Redesigning an antibody Fv against an antibiotic biosynthesis monooxygenase

The target is an antibiotic biosynthesis monooxygenase from Pseudomonadota, and the binder is an antibody Fv made of a heavy and a light variable domain. No binding was measured for anything described here: the structures are models and every effect is a prediction. Binder residues carry the prefix H: or L: for their chain, and residues without a prefix belong to the target. Numbering is sequential along each chain and does not follow an antibody scheme.

Target sequence: MAIKFIVAVITAESGHADVVQKTLEAAVPVVRQEPGCLQYELHHDQSKPGRFVMVEQWQDAEALKLHSEAPAFRQLSGVLNGRASLDILDLAKIV

Starting design: VH: EVQLQQSGGELAKPGASVKMSCKSSGYSFQFPNMHWAKQAAGAGLEWIGYIALVYDVIAYNAAFKGKATLAADKSSSTAYMAAAALTSEDSAVYYCARQDGDAMQYWGQGTTLTVSS VL: DVLMTQAPLTLPVSLGDQASISCRSSQAVVDSAGDTLLEWYLQKPGQSPALLIYKVSNRYSGVPDRFSGSGSGTDFTLKISRVEAEDLGVYYCFQNLKTPKTFGGGTKLEIK

In silico complex, binder last:
């Protein structure tokens, strides 16, 4: 069971930063209660208005699968699609 | 509007492999789950599996594990399904479907696979 | 696996009739938010499947209001208040909660 280390960079399209931020904020407490969620922390890039970073750790690949099917993710996916771009870093911990 | 364009029909010999594609047009190909389904002639729909694109998580129907392999290329907005060790029982129309949130809202036109006997 | 059982297998109707299609799941398909992930699809002759209903009773955009979904627990129903020629085809229920996701066997709506 290998911990999944994820960094998600979410960049809101012009005019959508407020709705993107509110949607991400609303997801945080719900996602933190999901099975196998070890870390789910939302950040704003101070140098780029409308760019957000979610720092995530998941117990294993099964936890990620369950998250991808969970109500919080379906809500995120439905609202952010067409309003934000996403860049996922699937990380291997070095130290 | 999102549209899914599937690759053209395939004629294959028993034991061969094929790889079919499903190209998504329209907005962002980063959030959806991409599903695949099989429909043999005169039969119902059978779910093969999906890719959750955000995390590249793949889930299969056990009946298709080892038969089907799912992949996606986000840069070209294209999902792929490969099928190996083909038999006549693999002859079917294969559909891709895109789920942007709650359900599979967008479906491809289908790719017909014919495996000679 | 969640078994999805549809009835009837074939439903002959006259245009203008009400039609009712049953779907039963072998277990509840309720997510952690309390939503039931039960969907209905129509496959018209020679076409790809198309979404009609999601979460039991929500009509997808562009679906006529003569289509309605209902049910709870493991018993679900799709109703068409006045069947039109364009409604003919095969109807599938689908559960989208548990892997493997599963379709019902289909119900063919056809003219008497």
């Amino acid at each position: 069971m290998a911990i999944k280390f994820i960094v998600a960079v979410i960049t809101a399209e012009s005019g959508h930063a407020d709705v993107v931020q509110k949607t991400l904020e609303a997801a945080v407490p719900v996602v933190r209660q999901e099975p196998g969620c070890l870390q789910y922390e939302l950040h704003h890039d101070q140098s780029k208005p409308g760019r957000f970073v979610m720092v995530e750790q998941w117990q294993d690949a099964e936890a990620l699968k369950l998250h991808s099917e969970a109500p919080a993710f379906r809500q995120l996916s439905g609202v952010l699609n067409g309003r934000a771009s996403l860049d996922i870093l699937d990380l291997a911990k070095i130290v | 509007e999102v549209q899914l364009q599937q690759s053209g029909g395939e004629l294959a010999k028993p034991g061969a492999s094929v790889k079919m594609s499903c190209k998504s047009s329209g907005y962002s190909f980063q959030f959806p789950n991409m599903h695949w389904a099989k429909q043999a002639a005169g039969a119902g729909l059978e779910w093969i599996g999906y890719i959750a694109l955000v995390y590249d998580v793949i889930a299969y129907n056990a009946a298709f594990k080892g038969k089907a392999t799912l992949a996606a290329d986000k840069s070209s907005s294209t999902a792929y399904m490969a099928a190996a060790a083909l038999t006549s029982e693999d002859s079917a129309v294969y559909y891709c479907a895109r789920q942007d949130g709650d359900a599979m809202q967008y479906w491809g036109q289908g790719t017909t696979l014919t495996v000679s006997s | 696996d969640v078994l999805m059982t549809q009835a009837p297998l074939t439903l002959p109707v006259s245009l203008g009739d009400q039609a009712s299609i049953s779907c039963r799941s072998s277990q509840a398909v309720v997510d952690s938010a309390g939503d039931t992930l039960l969907e209905w699809y129509l496959q018209k002759p020679g076409q790809s499947p198309a979404l009609l209903i999601y979460k039991v009773s929500n009509r997808y955009s562009g679906v006529p209001d003569r289509f309605s979904g209902s049910g709870s627990g493991t018993d679900f129903t799709l109703k068409i208040s006045r069947v039109e020629a364009e409604d003919l085809g095969v109807y599938y229920c689908f559960q989208n909660l548990k892997t493997p996701k599963t379709f019902g066997g289909g119900t063919k709506l056809e003219i008497k």

In its modelled pose, the starting Fv sat across a helical stretch of the target, roughly Leu64 to Leu80, and the neighboring strand from Ala84 to Ile88. The heavy chain made most of the contacts. In CDR-H1, H:Tyr27 lay against Asn81 and Gly82, while H:Phe31 reached Ser77, Leu80, Asn81 and Leu86. In CDR-H2, H:Tyr50 hydrogen-bonded to Glu69, H:Val54 met Phe73, Leu86 and Ile88, and H:Tyr55 sat among Ile6, Leu64 and Phe73 with hydrogen bonds to Glu56 and His67. In CDR-H3, H:Asp100 hydrogen-bonded to Asn81 and H:Asp102 formed a salt bridge with Arg74. The light chain covered the helix from the other side, pairing L:Asp31 with Arg74 and L:Lys101 with Glu69. This design was the first template.

The first mutant carried one substitution, H:Asn33Trp in CDR-H1. The asparagine had only grazed Ser68. The change was predicted to be strongly deleterious, so the starting design remained the template. In the model the tryptophan found no lasting contact with the target, and H:Gln30 and H:Phe31 lost some of theirs, on Leu86 and Asn81. A likely reason is that the bulky ring was not accommodated in this context and cost its neighbors some of their fit.

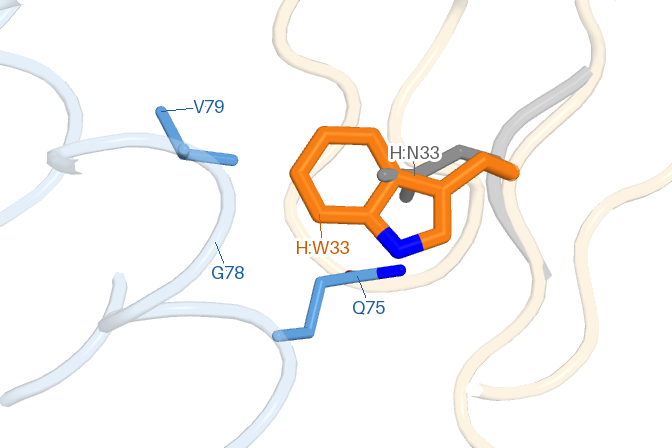
H:Asn33Trp, with the old binder laid onto the new pose; the old side chain is gray, the new one orange, and target residues Gln75, Gly78 and Val79 are blue. In every panel, a dashed line is a polar contact in that particular model; the description keeps to bonds found in a majority of the models.

The second mutant combined H:Asn33Trp with H:Ile58Leu in CDR-H2, L:Val29Ile in CDR-L1 and L:Lys98Gln in CDR-L3. Apart from the slight touch of H:Asn33 on Ser68, none of the original residues held a steady contact with the target. This combination came out ahead in the prediction and became the new template. H:Trp33 now lay against Phe73, Arg74 and Ser77, and H:Leu58 brushed Lys65, while the two light-chain residues still touched nothing. There were costs too: the salt bridge from H:Asp102 to Arg74 was lost, and H:Asp56 came near the like-charged Asp90. The broad aromatic surface of tryptophan probably helped, but it had failed alone, and the contacts do not show which companion made the difference.

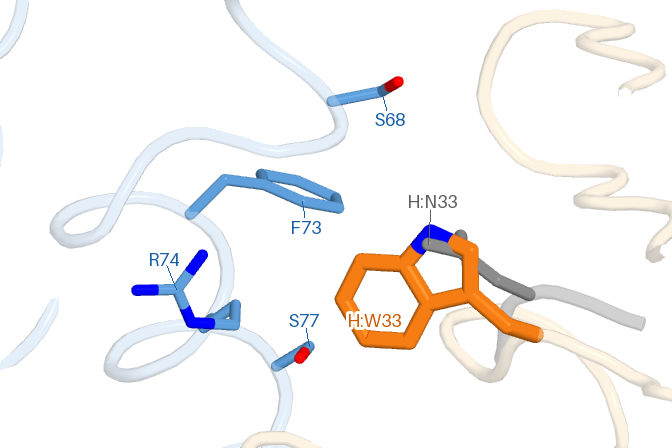
H:Asn33Trp in the second mutant, with target residues Ser68, Phe73, Arg74 and Ser77.

Four heavy-chain substitutions came next: H:Tyr27Lys, H:Pro32His, H:Trp33Val and H:Tyr55Ile. H:Tyr27 covered Asn81 and Gly82, H:Pro32 brushed Asn81, H:Trp33 lay on Phe73, Arg74 and Ser77, and H:Tyr55 held its pocket of Ile6, Leu64, His67 and Phe73 with hydrogen bonds to Glu56 and His67. The mutant was strongly disfavored by the calculation, and the template did not change. The model no longer gave a placement that could be trusted, so there are no new contacts to read. Three aromatic side chains had gone at once, which probably removed much of the interface, though the loss cannot be divided among them.

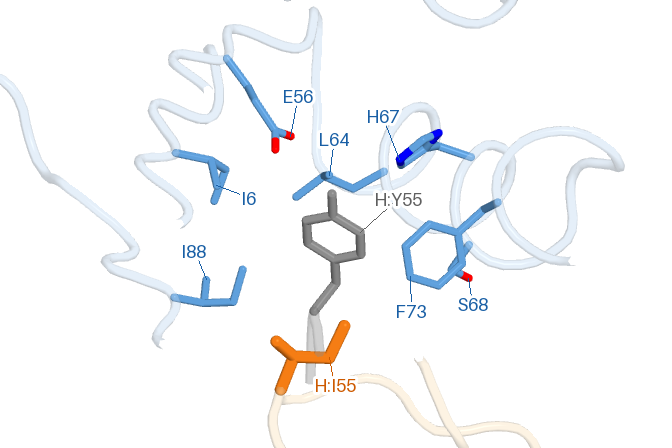
H:Tyr55Ile, with the variant laid onto the earlier design's pose, near target residues Ile6, Glu56, Leu64, His67, Ser68, Phe73 and Ile88.

The fourth mutant paired H:Tyr55Ile with H:Val57Thr, also in CDR-H2, and with H:Asp100Val and H:Gly101Ser in CDR-H3. Beyond the tyrosine's contacts, H:Val57 rested on Lys65, H:Asp100 lay against Asn81, and the backbone of H:Gly101 hydrogen-bonded to Ser77. It was expected to be a much weaker binder, and the template was kept. Again the binder could not be placed reliably. Isoleucine cannot replace the tyrosine's hydrogen bonds, which may be part of the reason, but the other three changes are tangled up in the result.

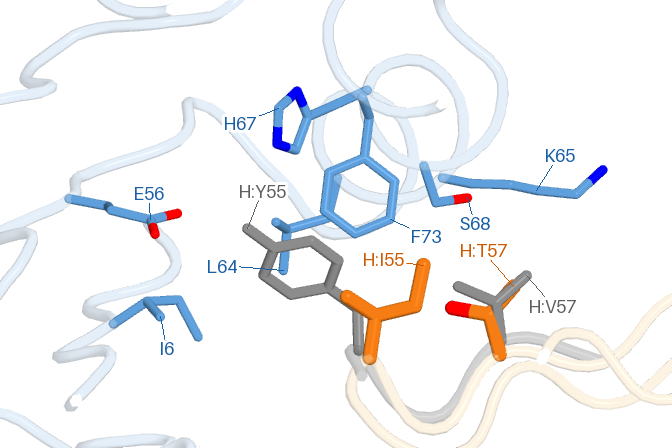
H:Tyr55Ile and H:Val57Thr, with the variant laid onto the earlier design's pose, near target residues Ile6, Glu56, Leu64, Lys65, His67, Ser68 and Phe73.

A single substitution followed, H:Ala52Asn in CDR-H2, at a position where the alanine had no steady contact with the target. It was predicted to strengthen binding and was carried forward as the template. The asparagine made light contact with Ser68 and Phe73. Around it, H:Phe29 gained Leu80 and H:Pro32 gained Ser77, while H:Phe31 let go of both and H:Gln30 let go of Ser85. A polar side chain plausibly suits the neighborhood of Ser68, but contacts this slight do not fully explain the gain.

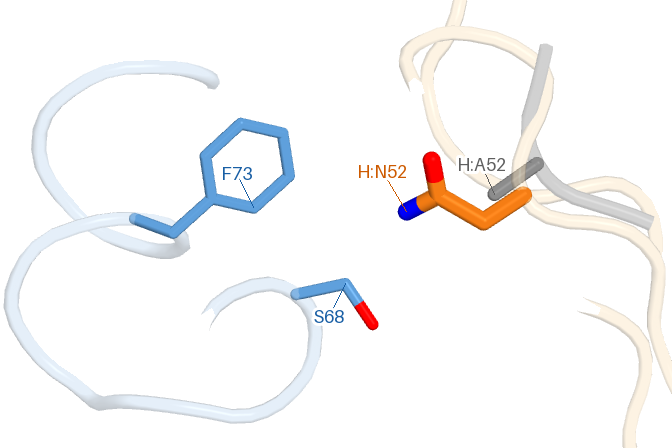
H:Ala52Asn, with target residues Ser68 and Phe73.

H:Tyr50Phe, also in CDR-H2, was tested by itself. The tyrosine lay against Glu69 and hydrogen-bonded to it, and the substitution removes nothing but the hydroxyl group. The calculation judged it strongly deleterious, and the template stood. The model moved to a different pose, with H:Phe50 against Ala61, Glu62 and Lys65. The likeliest reason is the lost hydrogen bond, since phenylalanine keeps the ring but offers Glu69 no polar partner.

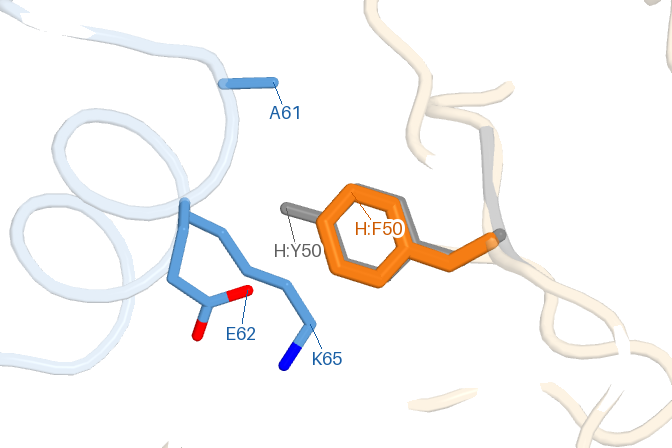
H:Tyr50Phe, with the old binder laid onto the new pose, near target residues Ala61, Glu62 and Lys65.

The same kind of change was then made on the light chain, L:Tyr60Phe in CDR-L2, where the tyrosine had no steady contact with the target. It was predicted to be neutral and was not carried forward. The phenylalanine touched nothing either, and the one difference elsewhere was that H:Phe29 lost Leu80. A side chain this far from the target probably has little direct say in binding.

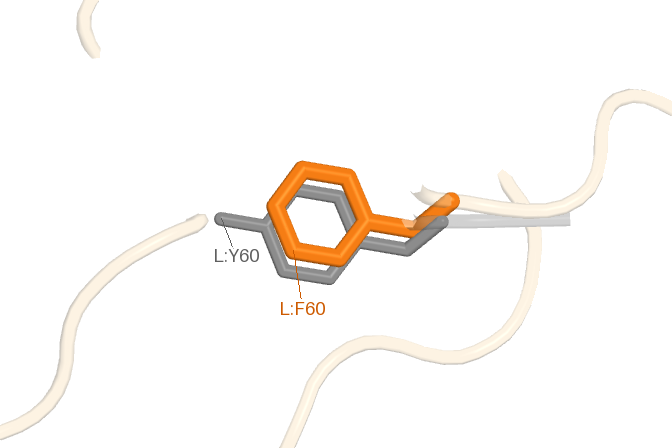
L:Tyr60Phe, where no target residue is close enough to be drawn.

The eighth mutant held H:Phe29Thr, H:Asn52Gln, H:Tyr55Leu and H:Asp100Leu. H:Phe29 sat on Leu80, Asn81 and Leu86, H:Asn52 lightly touched Ser68 and Phe73, H:Tyr55 held its usual contacts, and H:Asp100 hydrogen-bonded to Asn81. The set fell far behind in the prediction, leaving the template as it was. H:Leu55 still met Leu64 and Phe73 and added Ile88, H:Gln52 lay on Phe73, and H:Phe31 picked up Ser77, Leu80 and Leu86. Greasy contact was therefore largely kept, whereas the hydrogen bonds to Glu56, His67 and Asn81 were gone. That loss of polar pairing is a reasonable suspect, though no single change can be blamed.

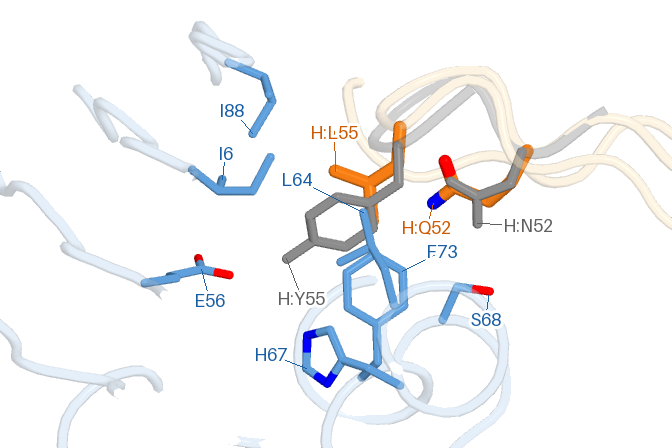
H:Tyr55Leu and H:Asn52Gln, with target residues Ile6, Glu56, Leu64, His67, Ser68, Phe73 and Ile88.

Next came H:Tyr55Ser and H:Leu58Val, together with L:Asn96Asp and L:Lys101Arg in CDR-L3. H:Leu58 only skimmed Lys65, L:Asn96 had no steady contact, and L:Lys101 formed a salt bridge with Glu69. Binding was predicted to be greatly weakened, and the template was retained. No dependable pose emerged. Serine is far too small to fill the space of a tyrosine, which may have mattered most, but the group was never separated.

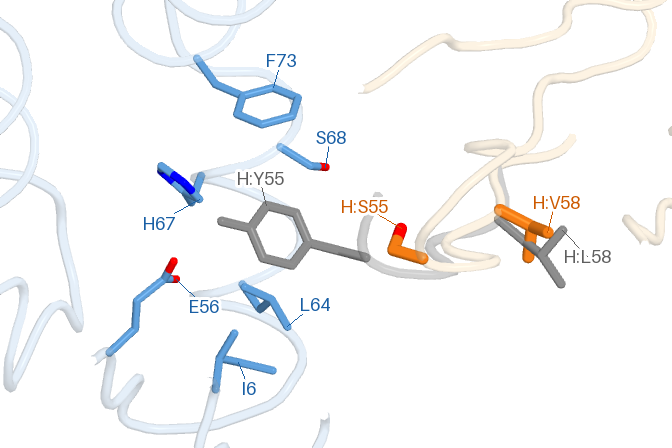
H:Tyr55Ser and H:Leu58Val, with the variant laid onto the earlier design's pose, near target residues Ile6, Glu56, Leu64, His67, Ser68 and Phe73.

The tenth mutant joined H:Trp33Ile to H:Asn52Ala. The tryptophan lay on Phe73, Arg74 and Ser77, and the asparagine skirted Ser68 and Phe73. The pair was expected to be a far weaker binder, so the template carried on unchanged. The binder had no reliable position in the model. Isoleucine offers much less surface than tryptophan, a plausible cause, although the loss of the asparagine is mixed in with it.

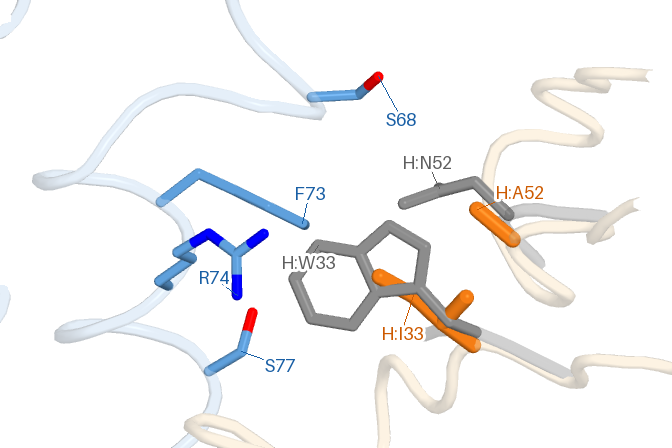
H:Trp33Ile and H:Asn52Ala, with the variant laid onto the earlier design's pose, near target residues Ser68, Phe73, Arg74 and Ser77.

H:Tyr27Leu, H:Ser28Ala, H:Tyr55Gln and L:Asn96Met were then made together. H:Tyr27 covered Asn81 and Gly82, H:Ser28 hydrogen-bonded to Glu13, H:Tyr55 was in its pocket, and L:Asn96 touched nothing steadily. The calculation strongly disfavored the mutant, and the template was left alone. Once more the modelled placement was too uncertain to interpret. Glutamine is polar but has no aromatic ring, so it may be a poor stand-in for H:Tyr55; the other changes could also have contributed.

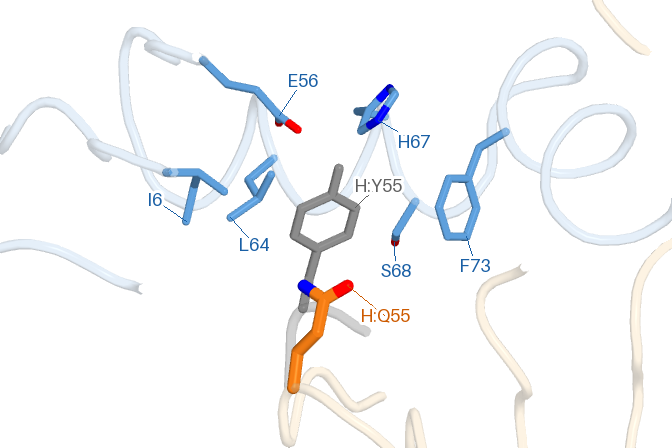
H:Tyr55Gln, with the variant laid onto the earlier design's pose, near target residues Ile6, Glu56, Leu64, His67, Ser68 and Phe73.

The twelfth mutant put alanine back at position 52, H:Asn52Ala, and added H:Leu58Ile. The asparagine grazed Ser68 and Phe73, and the leucine grazed Lys65. The double change came out far behind in the prediction and was set aside. Both light contacts vanished, as did that of H:Pro32 on Ser77, while H:Trp33 gained a hydrogen bond to the backbone of Ser68. Losses this small do not account for so large a drop.

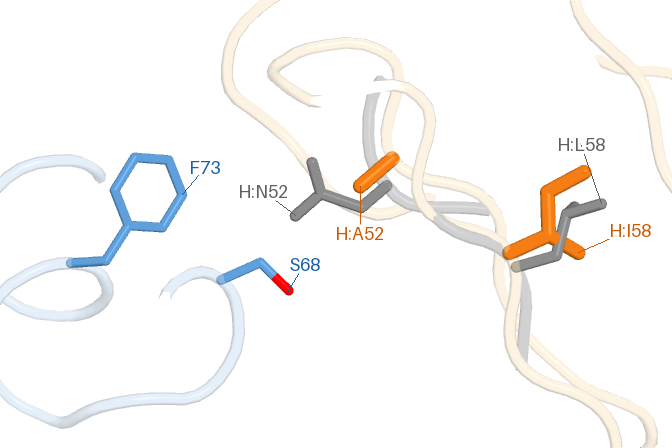
H:Asn52Ala and H:Leu58Ile, with target residues Ser68 and Phe73.

H:Tyr55Val was made alone. The tyrosine contacted Leu64, His67 and Phe73 and hydrogen-bonded to Glu56 and His67. The substitution was predicted to be strongly deleterious, and the template survived it. The pose shifted: H:Val55 just reached Ile88, H:Phe31 moved onto Ser68, Phe73 and Ile88, and H:Trp33 lost Phe73. Valine is small and nonpolar, so it probably could neither fill the site nor satisfy its polar residues.

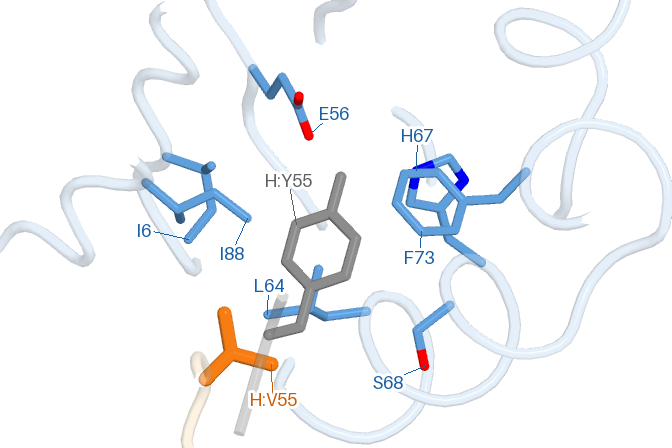
H:Tyr55Val, with target residues Ile6, Glu56, Leu64, His67, Ser68, Phe73 and Ile88.

The fourteenth mutant combined H:Tyr27Asn, H:Val57Ser, H:Arg98Gly and L:Leu97Trp. H:Tyr27 lay on Asn81 and Gly82, H:Val57 on Lys65, and H:Arg98 and L:Leu97 made marginal contact with Asn81 and Glu69. The set was predicted to weaken binding, and the template held. H:Ser57 kept Lys65 and gained a hydrogen bond to Ser68, but H:Asn27 and H:Gly98 touched nothing steadily, and L:Trp97 gained no more than the leucine had. Losing the tyrosine's cover over Asn81 and Gly82 may have outweighed the new hydrogen bond.

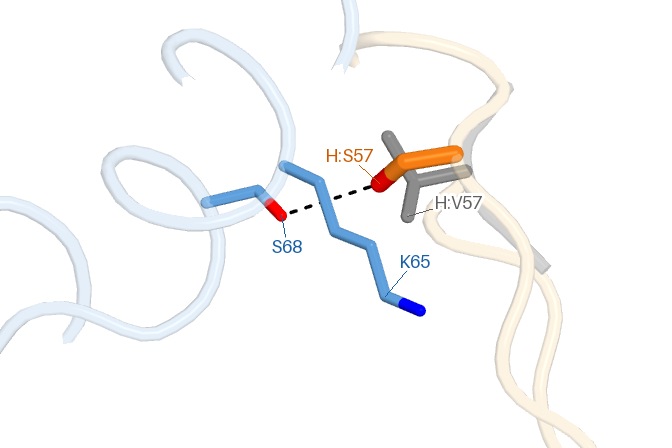
H:Val57Ser, with target residues Lys65 and Ser68.

The last mutant paired H:Val54Phe in CDR-H2 with H:Met104Ile in CDR-H3. The valine lay against Phe73, Leu86 and Ile88, and the methionine had no steady contact. The pair was favored by the calculation and replaced the template. H:Phe54 kept all three contacts and added Ala8. H:Phe31 regained Ser77 and Leu80 and H:Gln30 regained Leu86, while H:Phe29 and H:Pro32 each gave up a contact. A larger aromatic side chain probably covers this greasy patch better, though H:Met104Ile, which touches nothing, was not tested separately.

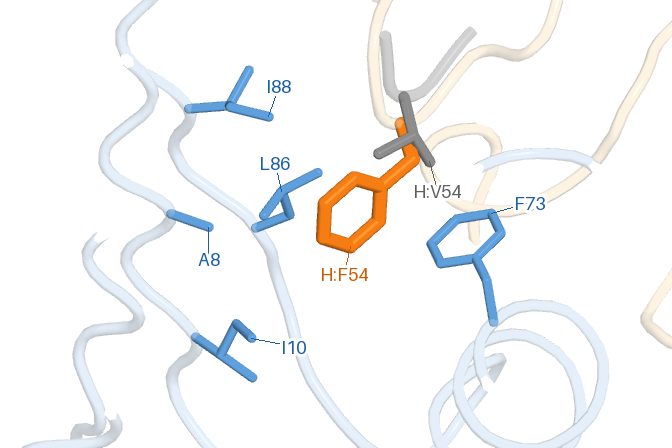
H:Val54Phe, with target residues Ala8, Ile10, Phe73, Leu86 and Ile88.

That last mutant is the overall best, and it is predicted to be a far stronger binder than the starting design. It differs from the start by H:Asn33Trp, H:Ala52Asn, H:Val54Phe, H:Ile58Leu, H:Met104Ile, L:Val29Ile and L:Lys98Gln.

Final design: VH: EVQLQQSGGELAKPGASVKMSCKSSGYSFQFPWMHWAKQAAGAGLEWIGYINLFYDVLAYNAAFKGKATLAADKSSSTAYMAAAALTSEDSAVYYCARQDGDAIQYWGQGTTLTVSS VL: DVLMTQAPLTLPVSLGDQASISCRSSQAIVDSAGDTLLEWYLQKPGQSPALLIYKVSNRYSGVPDRFSGSGSGTDFTLKISRVEAEDLGVYYCFQNLQTPKTFGGGTKLEIK

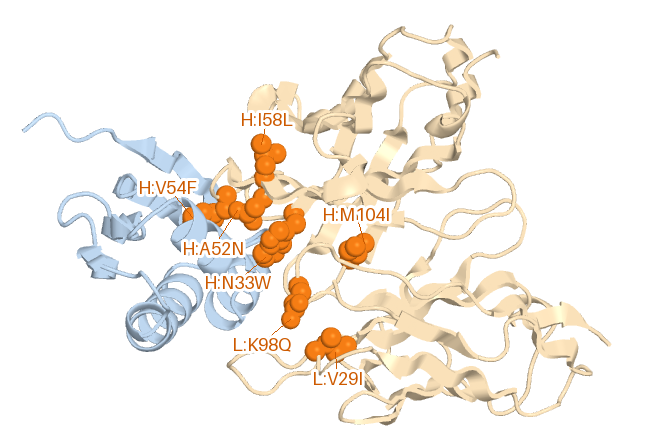
The whole final complex, with the target in pale blue, the binder in pale orange, and the side chains that differ from the start as orange spheres.

What the predictions favor for this target is an aromatic, partly polar heavy-chain surface. The clearest requirements are two tyrosines. H:Tyr50 appears to need its hydroxyl for Glu69, since phenylalanine alone was strongly disfavored. H:Tyr55 appears to need both size and polarity among Leu64, Phe73, Glu56 and His67: valine failed alone, and isoleucine, leucine, serine and glutamine failed within groups. Phenylalanine was not tried there, so ring and hydroxyl cannot be weighed separately.

Over Phe73 and the strand residues Leu86 and Ile88, a large aromatic at H:54 is favored, with some doubt because it arrived with a partner. Tryptophan at H:33 suits Phe73, Arg74 and Ser77, but only in the right surroundings, and smaller replacements fared badly in company. Asparagine at H:52 was better than alanine when tested alone. Keeping H:Tyr27 over Asn81 and Gly82 and H:Asp100 beside Asn81 looks prudent, although their replacements were only ever tested in groups. The charge pairs of H:Asp102 and L:Asp31 with Arg74, and of L:Lys101 with Glu69, make chemical sense and are worth preserving; the two aspartates were never varied, and the lysine only within a group. The things to avoid are small or purely greasy side chains at H:55, loss of the hydroxyl at H:50, and several simultaneous changes to residues already holding the target. Positions away from the surface, such as L:Tyr60, seem more tolerant.